Mutations in a minibinder against a bacterial DUF6306 domain-containing protein

The target is a DUF6306 domain-containing protein from Bacteria, and the binder is an 82-residue minibinder.

Target sequence: MIDRMQALLEAERAGVQCLAAMADGTPAGEKKDFLVFLRDDEGRFCGGLYRLIQARGGTPTDKVGAFVEKVLALPGEAERLALLIKGQAWVVRKIDEIPPAEMNPEEKAFFADMKEAHVVNIEACRKYLPAAG

Starting binder sequence: LSEFFKKRAFLGILAGIRRVFDQLAEEVEKTDDKEAHRLVEELAEIFKRAVKAIREFDLKEIEETFRQLIEKIERLIELLSQ

Every structure and every outcome described here is computed; none of it has been measured in an experiment.

The first candidate carries one mutation, R18L, in the binder's first helix. Taken alone, the R18L variant may well bind the target less tightly than the starting design, which therefore remains the best design so far. In the starting model, the binder's Arg18 lies against the target's Ala109 and Ala112 and forms a salt bridge with the target's Glu116. Leu18 keeps only the contact with Ala109. The binder's Arg55, on the second helix, turns from the target's Glu123 to Glu116, so one acidic residue gains a partner as another loses it. A likely reason for the predicted loss is that leucine can fill space beside the alanines but cannot answer the charge of Glu116.

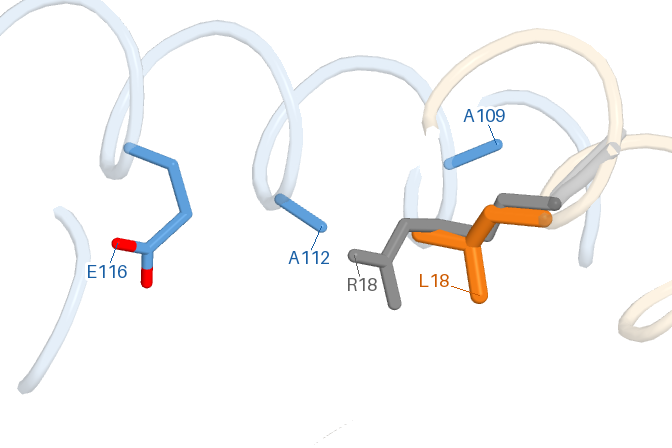
Close-up of R18L, with the old side chain in gray, the new one in orange and the target's Ala109, Ala112 and Glu116 in blue. Here and below, any dashes link polar atoms that lie close in one sampled model; the text counts only contacts that most of the models share.

The second candidate combines E3M/F5Y/L11I, all on the binder's first helix. Following these mutations, the modelled binder–target complex shows impaired binding, and the starting design stays in place. Glu3 had formed a salt bridge with the target's Lys127, whereas Met3 makes no lasting contact. Tyr5 still rests on the target's Phe37, as Phe5 did, and adds a hydrogen bond to the backbone of Phe34. Ile11 covers the same Glu116 and Val120 as Leu11. Elsewhere, the binder's Arg55 gives up its salt bridge with Glu123 and comes near the target's Lys115, a like charge, while the binder's Lys7 picks up Glu123. The lost pairing between Glu3 and Lys127 may contribute, since methionine has no charge to offer a lysine, but the three mutations cannot be separated here.

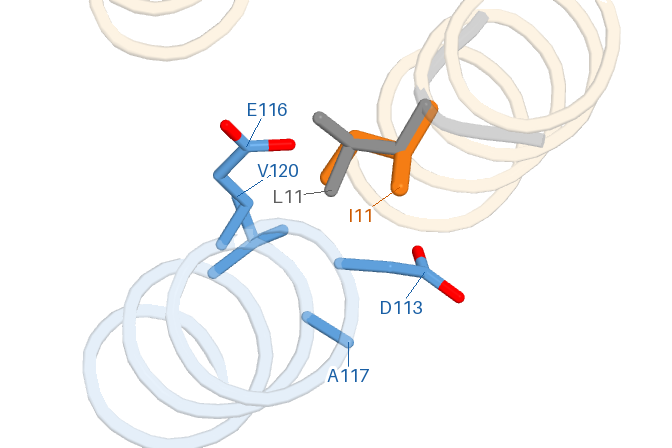
Close-up of L11I, with the target's Asp113, Glu116, Ala117 and Val120 drawn in blue.

The third candidate is R8N/E26Y/V51R, with two mutations on the first helix and one on the second. For R8N/E26Y/V51R and predicted binding to the target, the direction is steeply downward, and the best design so far is unchanged. Arg8 is among the busiest residues of the starting interface. It lies against the target's Phe37, Ala117 and Val120, forms a salt bridge with Asp41 and a hydrogen bond to Asn121, and does all this with the like-charged Arg44 nearby. Glu26 touches Pro105, and Val51 touches Glu116. The model cannot place this variant reliably on the target, so there are no new contacts to read. Asparagine is shorter than arginine and uncharged, so it probably cannot do the work of Arg8, though the other two mutations may share the blame.

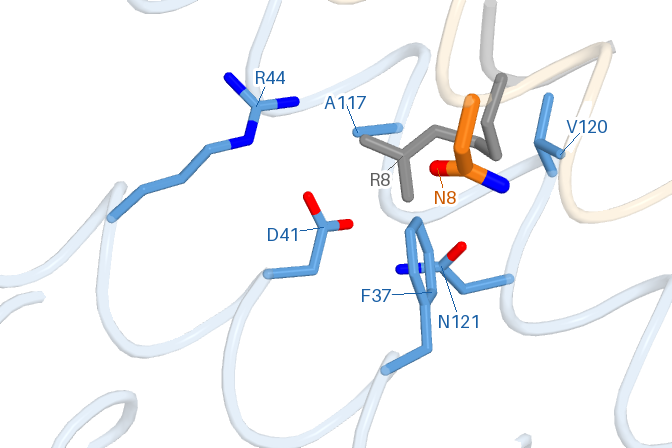
Close-up of R8N, with the target's Phe37, Asp41, Arg44, Ala117, Val120 and Asn121 in blue.

The fourth candidate, also built on the starting design, is E3Q/L11F/R55N. Taken together, these mutations may well leave the binder holding the target far less tightly than the best design so far, which is kept. Gln3 loses the salt bridge that Glu3 made with Lys127. Phe11 still covers Glu116 and Val120, much as Leu11 did. Arg55 had rested on the target's Val119 and paired with Glu123, but Asn55 only grazes Val119 and Val120. Two opposite-charge pairings disappear at once, which probably matters, although the model does not say how much each contributes.

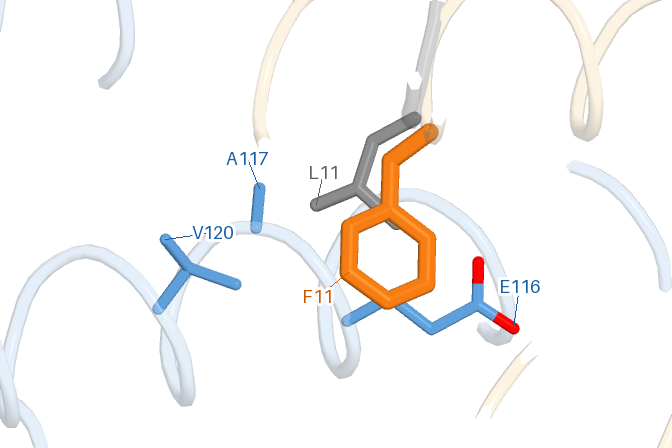
Close-up of L11F, with the target's Glu116, Ala117 and Val120 in blue.

The fifth candidate has the single mutation D22A, toward the middle of the first helix. Following D22A, the binder–target complex shows improved predicted binding, and this variant becomes the best design so far. Asp22 had touched the target's Pro105 and made a hydrogen bond to the backbone of Ala109. Ala22 gives up the hydrogen bond and keeps the contact with Pro105. The contacts alone would not have suggested a gain. One possible reason is that a charged aspartate pays a price for leaving water beside a nonpolar proline, and a small nonpolar alanine does not.

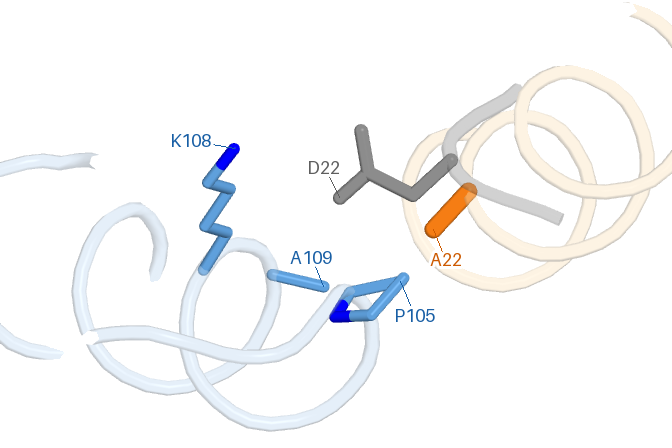
Close-up of D22A, with the target's Pro105, Lys108 and Ala109 in blue.

The sixth candidate adds K7W/R8Y/A22L to that design. For K7W/R8Y/A22L and predicted binding to the target, the direction is steeply downward, and the D22A design is retained. Before the change, Lys7 lies on the target's Val120, Arg8 makes its full set of contacts around Asp41 and Asn121, and Ala22 touches Pro105. Afterward the model gives no dependable placement for any of the three new side chains. Tyrosine is aromatic but carries no positive charge for Asp41, and that may be part of the trouble. Two bulky replacements, Trp7 and Leu22, arrive at the same time, so the cause stays open.

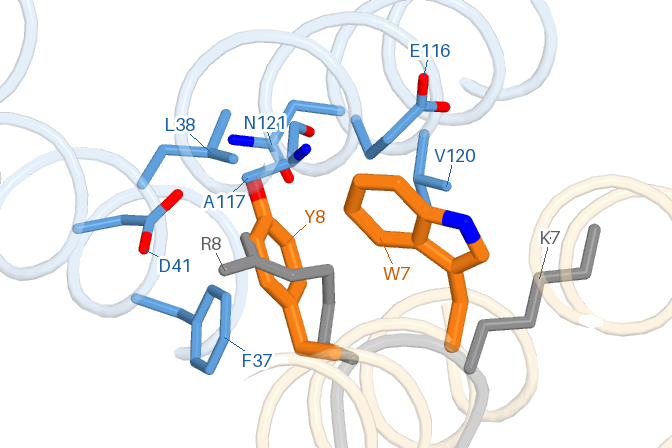
Close-up of R8Y and K7W, with the variant laid onto the earlier design's pose and the target's Phe37, Leu38, Asp41, Glu116, Ala117, Val120 and Asn121 in blue.

The seventh candidate is F5Y/A15V/V51I, again made on the D22A design. Taken together, these mutations may well make the binder hold the target less tightly than the best design so far, which does not change. Tyr5 keeps Phe37 and gains a hydrogen bond to the backbone of Phe34. Val15 still touches the target's Asp113, as Ala15 did, and Ile51 still touches Glu116, as Val51 did. The binder's Arg18 even gains a salt bridge with Asp113. What goes missing is farther along the first helix, where Ala22 and Glu26 both lose Pro105. That loss may reflect a small shift of the helix, but the contacts do not show which mutation would cause it.

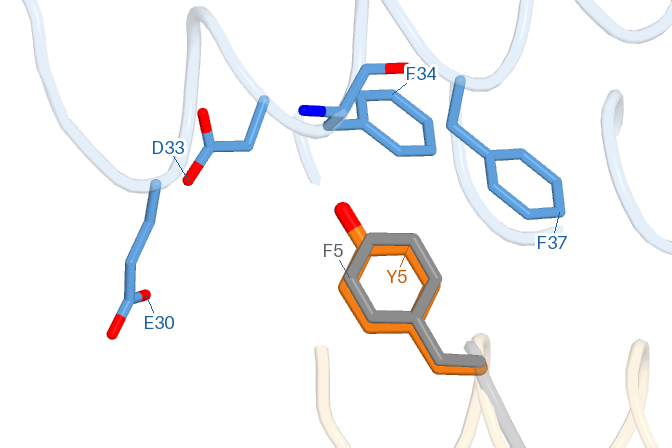
Close-up of F5Y, with the target's Glu30, Asp33, Phe34 and Phe37 in blue.

The eighth candidate tests position 8 by itself, with R8E. Following R8E, the complex shows severely impaired predicted binding, and the D22A design stays the best so far. The mutation replaces a positive side chain with a negative one at the place where Arg8 had paired with the target's Asp41. The model no longer settles on a reliable pose. The simplest inference is that Glu8 would repel Asp41 where arginine attracts it. The nearby Arg44, which might have welcomed an acid, evidently does not make up for this in the prediction.

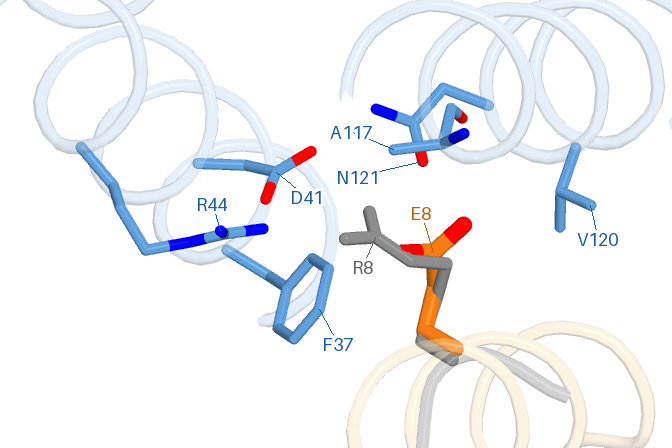
Close-up of R8E, with the variant laid onto the earlier design's pose and the target's Phe37, Asp41, Arg44, Ala117, Val120 and Asn121 in blue.

The ninth candidate is F5Y without companions. For F5Y and predicted binding to the target, there is no clear direction either way, and the best design so far is kept. Tyr5 retains the contact with Phe37 and adds the hydrogen bond to the backbone of Phe34. Both side chains are aromatic, which probably explains why the exchange is tolerated. The extra hydrogen bond may be offset by the cost of taking the tyrosine hydroxyl out of water.

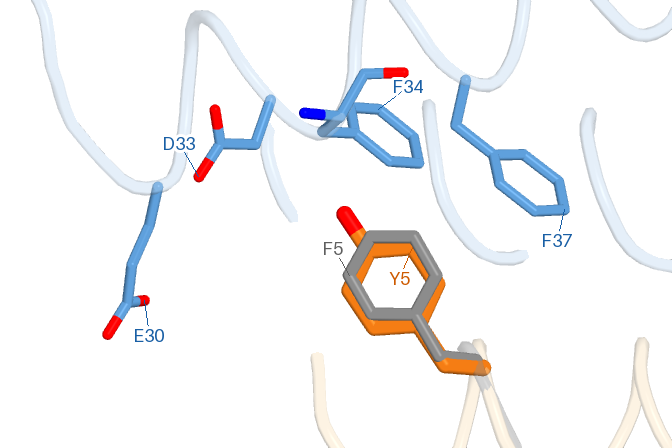
Close-up of F5Y as a single mutation, with the target's Glu30, Asp33, Phe34 and Phe37 in blue.

The tenth candidate is A15R, also a single mutation on the first helix. Taken alone, the A15R variant may well bind the target about as tightly as the best design so far, so the D22A design is not replaced. Ala15 only touches Asp113. Arg15 keeps that contact and adds a salt bridge with the same residue, but it also comes close to the target's Arg44. The attraction to one residue and the repulsion from the other may roughly cancel.

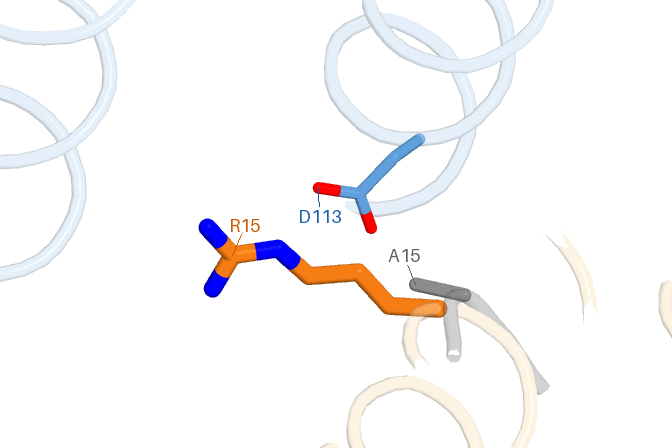
Close-up of A15R, with the target's Asp113 in blue.

The eleventh candidate combines A15R/A25E/A44E, still on the D22A design. Following these mutations, the complex shows improved predicted binding, and this variant becomes the best design so far. Arg15 now lies against both Arg44 and Asp113. Ala25, on the first helix, and Ala44, on the second, had no steady contact with the target. Glu25 touches Pro105 and forms a salt bridge with the target's Lys108, and Glu44 forms a second salt bridge with that same lysine. The binder's Arg18 loses its contact with Ala109. Since A15R alone made no clear difference, the gain probably owes something to the acids around Lys108, but the two were never tried apart.

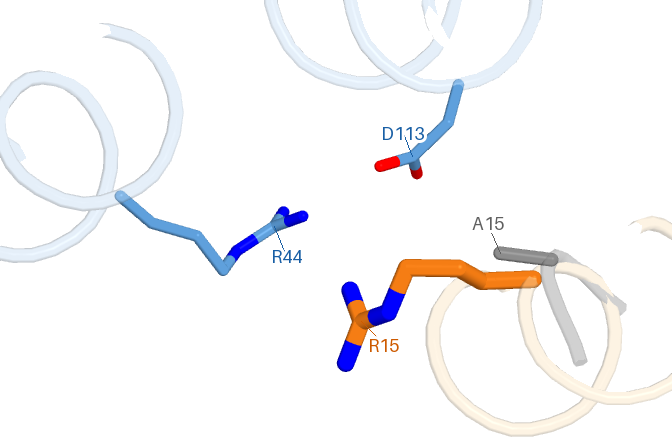
Close-up of A15R in the triple mutant, with the target's Arg44 and Asp113 in blue.

The twelfth candidate is L1W/R15K/R55L, built on the new best design. For L1W/R15K/R55L and predicted binding to the target, the direction is downward, and the eleventh candidate remains the best design so far. Trp1, in the loop before the first helix, keeps Leu1's contacts with the target's Glu30, Phe34 and Tyr128, and adds Lys31 and a hydrogen bond to Glu30. Lys15 pairs with Asp113 but no longer lies against Arg44. Leu55 still rests on Val119 but cannot pair with Glu123, although the binder's Lys7 takes up that acid instead. The loss of charge at position 55 is a plausible contributor, and the wider contact at position 1 does not rescue the variant.

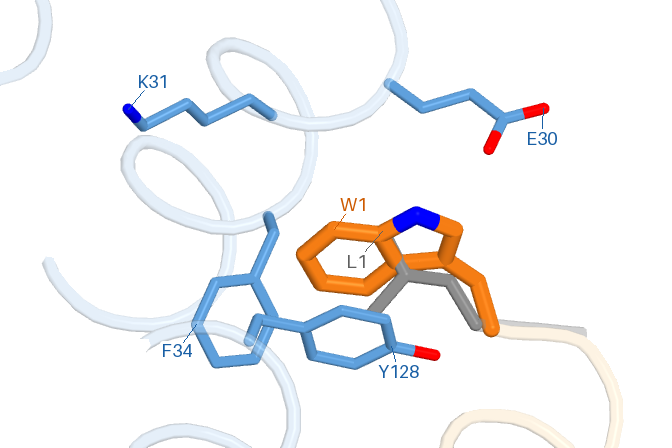
Close-up of L1W, with the target's Glu30, Lys31, Phe34 and Tyr128 in blue.

The thirteenth candidate is the single mutation E26A, on the first helix. Taken alone, the E26A variant may well bind the target about as tightly as the best design so far, which is left as it was. Glu26 lies against Pro105, and Ala26 only just reaches it. Glu26 has no charged partner on the target, so trimming it probably gives up little.

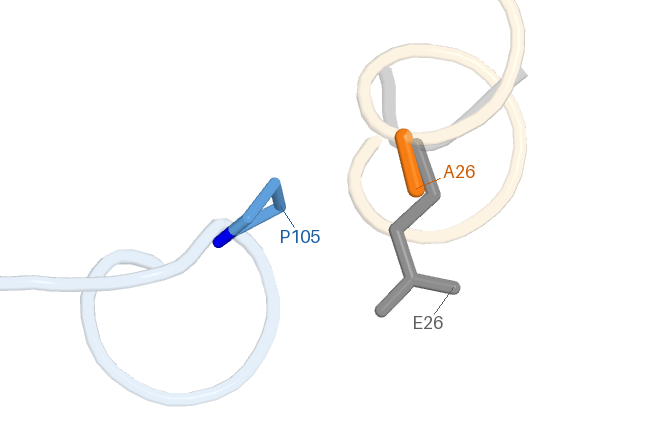
Close-up of E26A, with the target's Pro105 in blue.

The fourteenth candidate is R18Y/A22D/R55H, which restores the original aspartate at position 22 while changing two arginines. Following these mutations, the complex shows severely impaired predicted binding, and the best design so far stands. Before the change, Arg18 pairs with Glu116 and Arg55 with Glu123, while Ala22 touches Pro105. The variant has no trustworthy pose. Replacing two arginines that face acids probably weakens the charge match, but the three effects cannot be told apart.

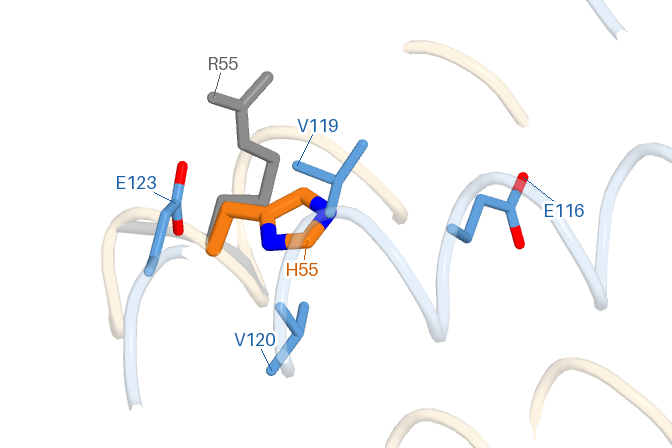
Close-up of R55H, with the variant laid onto the earlier design's pose and the target's Glu116, Val119, Val120 and Glu123 in blue.

The fifteenth candidate is F5N/R8I/V51M. For F5N/R8I/V51M and predicted binding to the target, the direction is steeply downward, and nothing is carried forward. Phe5 had covered Phe37, Arg8 had joined Asp41 and Asn121, and Val51 had touched Glu116. None of the replacements is placed with confidence. Asn5 is polar and not aromatic, and Ile8 is nonpolar and uncharged, so each probably suits its surroundings less well than the residue it replaces.

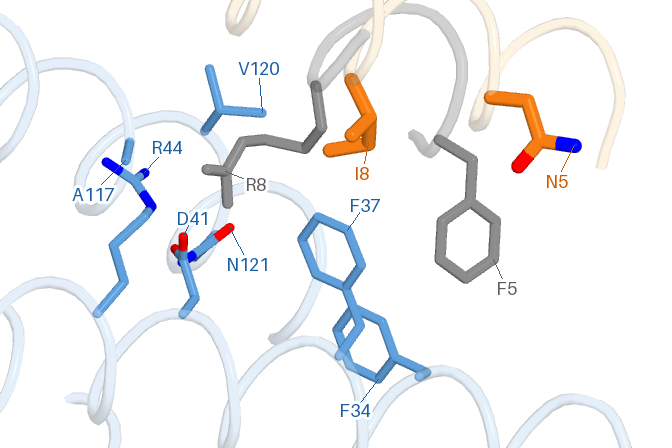
Close-up of R8I and F5N, with the variant laid onto the earlier design's pose and the target's Phe34, Phe37, Asp41, Arg44, Ala117, Val120 and Asn121 in blue.

The sixteenth candidate is R15L/R18S/E25R, all on the first helix. Taken together, these mutations may well make the binder hold the target far less tightly than the best design so far, which is retained. Leu15 touches Asp113 but not Arg44. Ser18 merely brushes Ala109 and loses the salt bridge with Glu116, which the binder's Arg55 takes over at the expense of Glu123. Arg25 finds no steady contact, where Glu25 had touched Pro105 and paired with Lys108. Ala22 also loses Pro105. Placing a positive charge near Lys108 probably hurts, alongside the loss of Arg18.

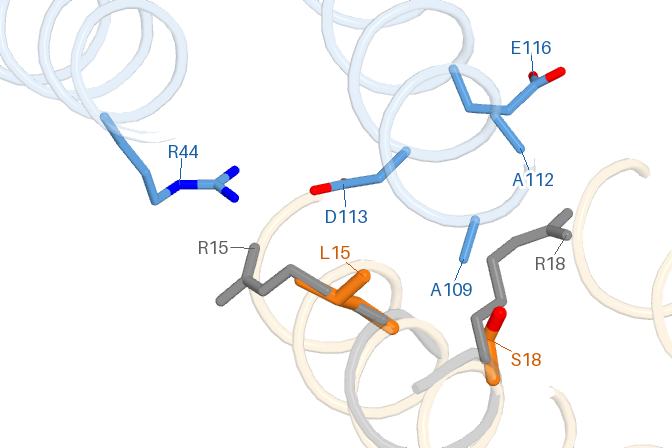
Close-up of R15L and R18S, with the target's Arg44, Ala109, Ala112, Asp113 and Glu116 in blue.

The seventeenth candidate is R8L/R15N/R18K, again on the first helix. Following these mutations, the complex shows severely impaired predicted binding, and the eleventh candidate is still the best. Three arginines that face the target are replaced at once, and the model finds no reliable pose. Lys18 keeps a positive charge, but Leu8 has none to offer Asp41, which may well matter most given how much Arg8 does at the interface.

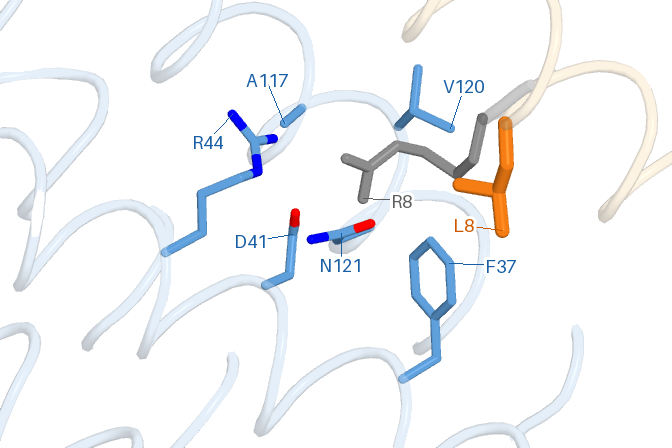
Close-up of R8L, with the variant laid onto the earlier design's pose and the target's Phe37, Asp41, Arg44, Ala117, Val120 and Asn121 in blue.

The best design overall is therefore the eleventh candidate, which differs from the starting binder by D22A/A15R/A25E/A44E and is predicted to bind better than it.

Final binder sequence: LSEFFKKRAFLGILRGIRRVFAQLEEEVEKTDDKEAHRLVEELEEIFKRAVKAIREFDLKEIEETFRQLIEKIERLIELLSQ

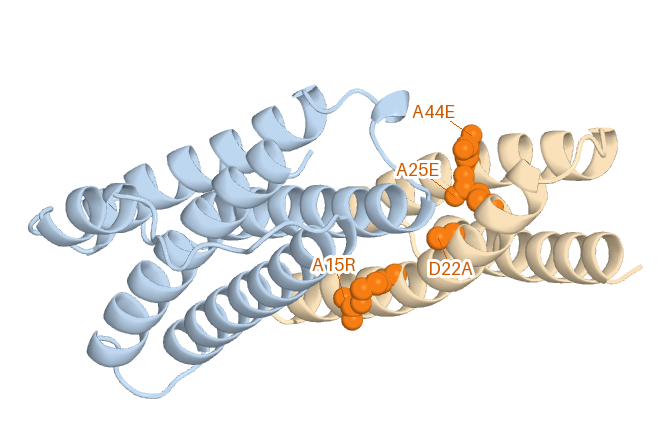
The whole final complex, with the target in pale blue, the binder in pale orange and the side chains that differ from the start shown as orange spheres.

Taken as a whole, the predictions favor a binder whose first helix matches both the nonpolar patches and the charges of this target. Position 8 is the clearest case. It calls for arginine, which can lie along Phe37, Ala117 and Val120 while pairing with Asp41. Glutamate fails there on its own, and asparagine, tyrosine, isoleucine and leucine all appear in variants that fare far worse, though always with other mutations. Position 18 also favors arginine, opposite Glu116. Leucine alone is predicted to be worse, and serine, tyrosine and lysine occur only in poor combinations. Arginine at position 55, facing Val119 and Glu123, and glutamate at position 3, facing Lys127, look worth keeping, but neither was tested alone.

Position 5 wants an aromatic side chain against Phe37, and phenylalanine and tyrosine serve about equally well. Next to it, Phe4 reaches Phe34, Phe37, Val120, Asn121 and Ala124, but it was never varied, so its importance is only suggested by its contacts. Near Pro105, a small nonpolar alanine at position 22 is preferred to aspartate, while position 26 tolerates trimming to alanine. Around Lys108, acids at positions 25 and 44 are favored as part of a group, with arginine at position 15 neutral by itself. The main things to avoid are removing or reversing the positive charge opposite Asp41 and Glu116, and placing a positive charge beside Lys108. A gain in contacts is also no guarantee of a gain in predicted binding, as Tyr5 shows, and the loss of a hydrogen bond is not always a penalty, as Ala22 shows.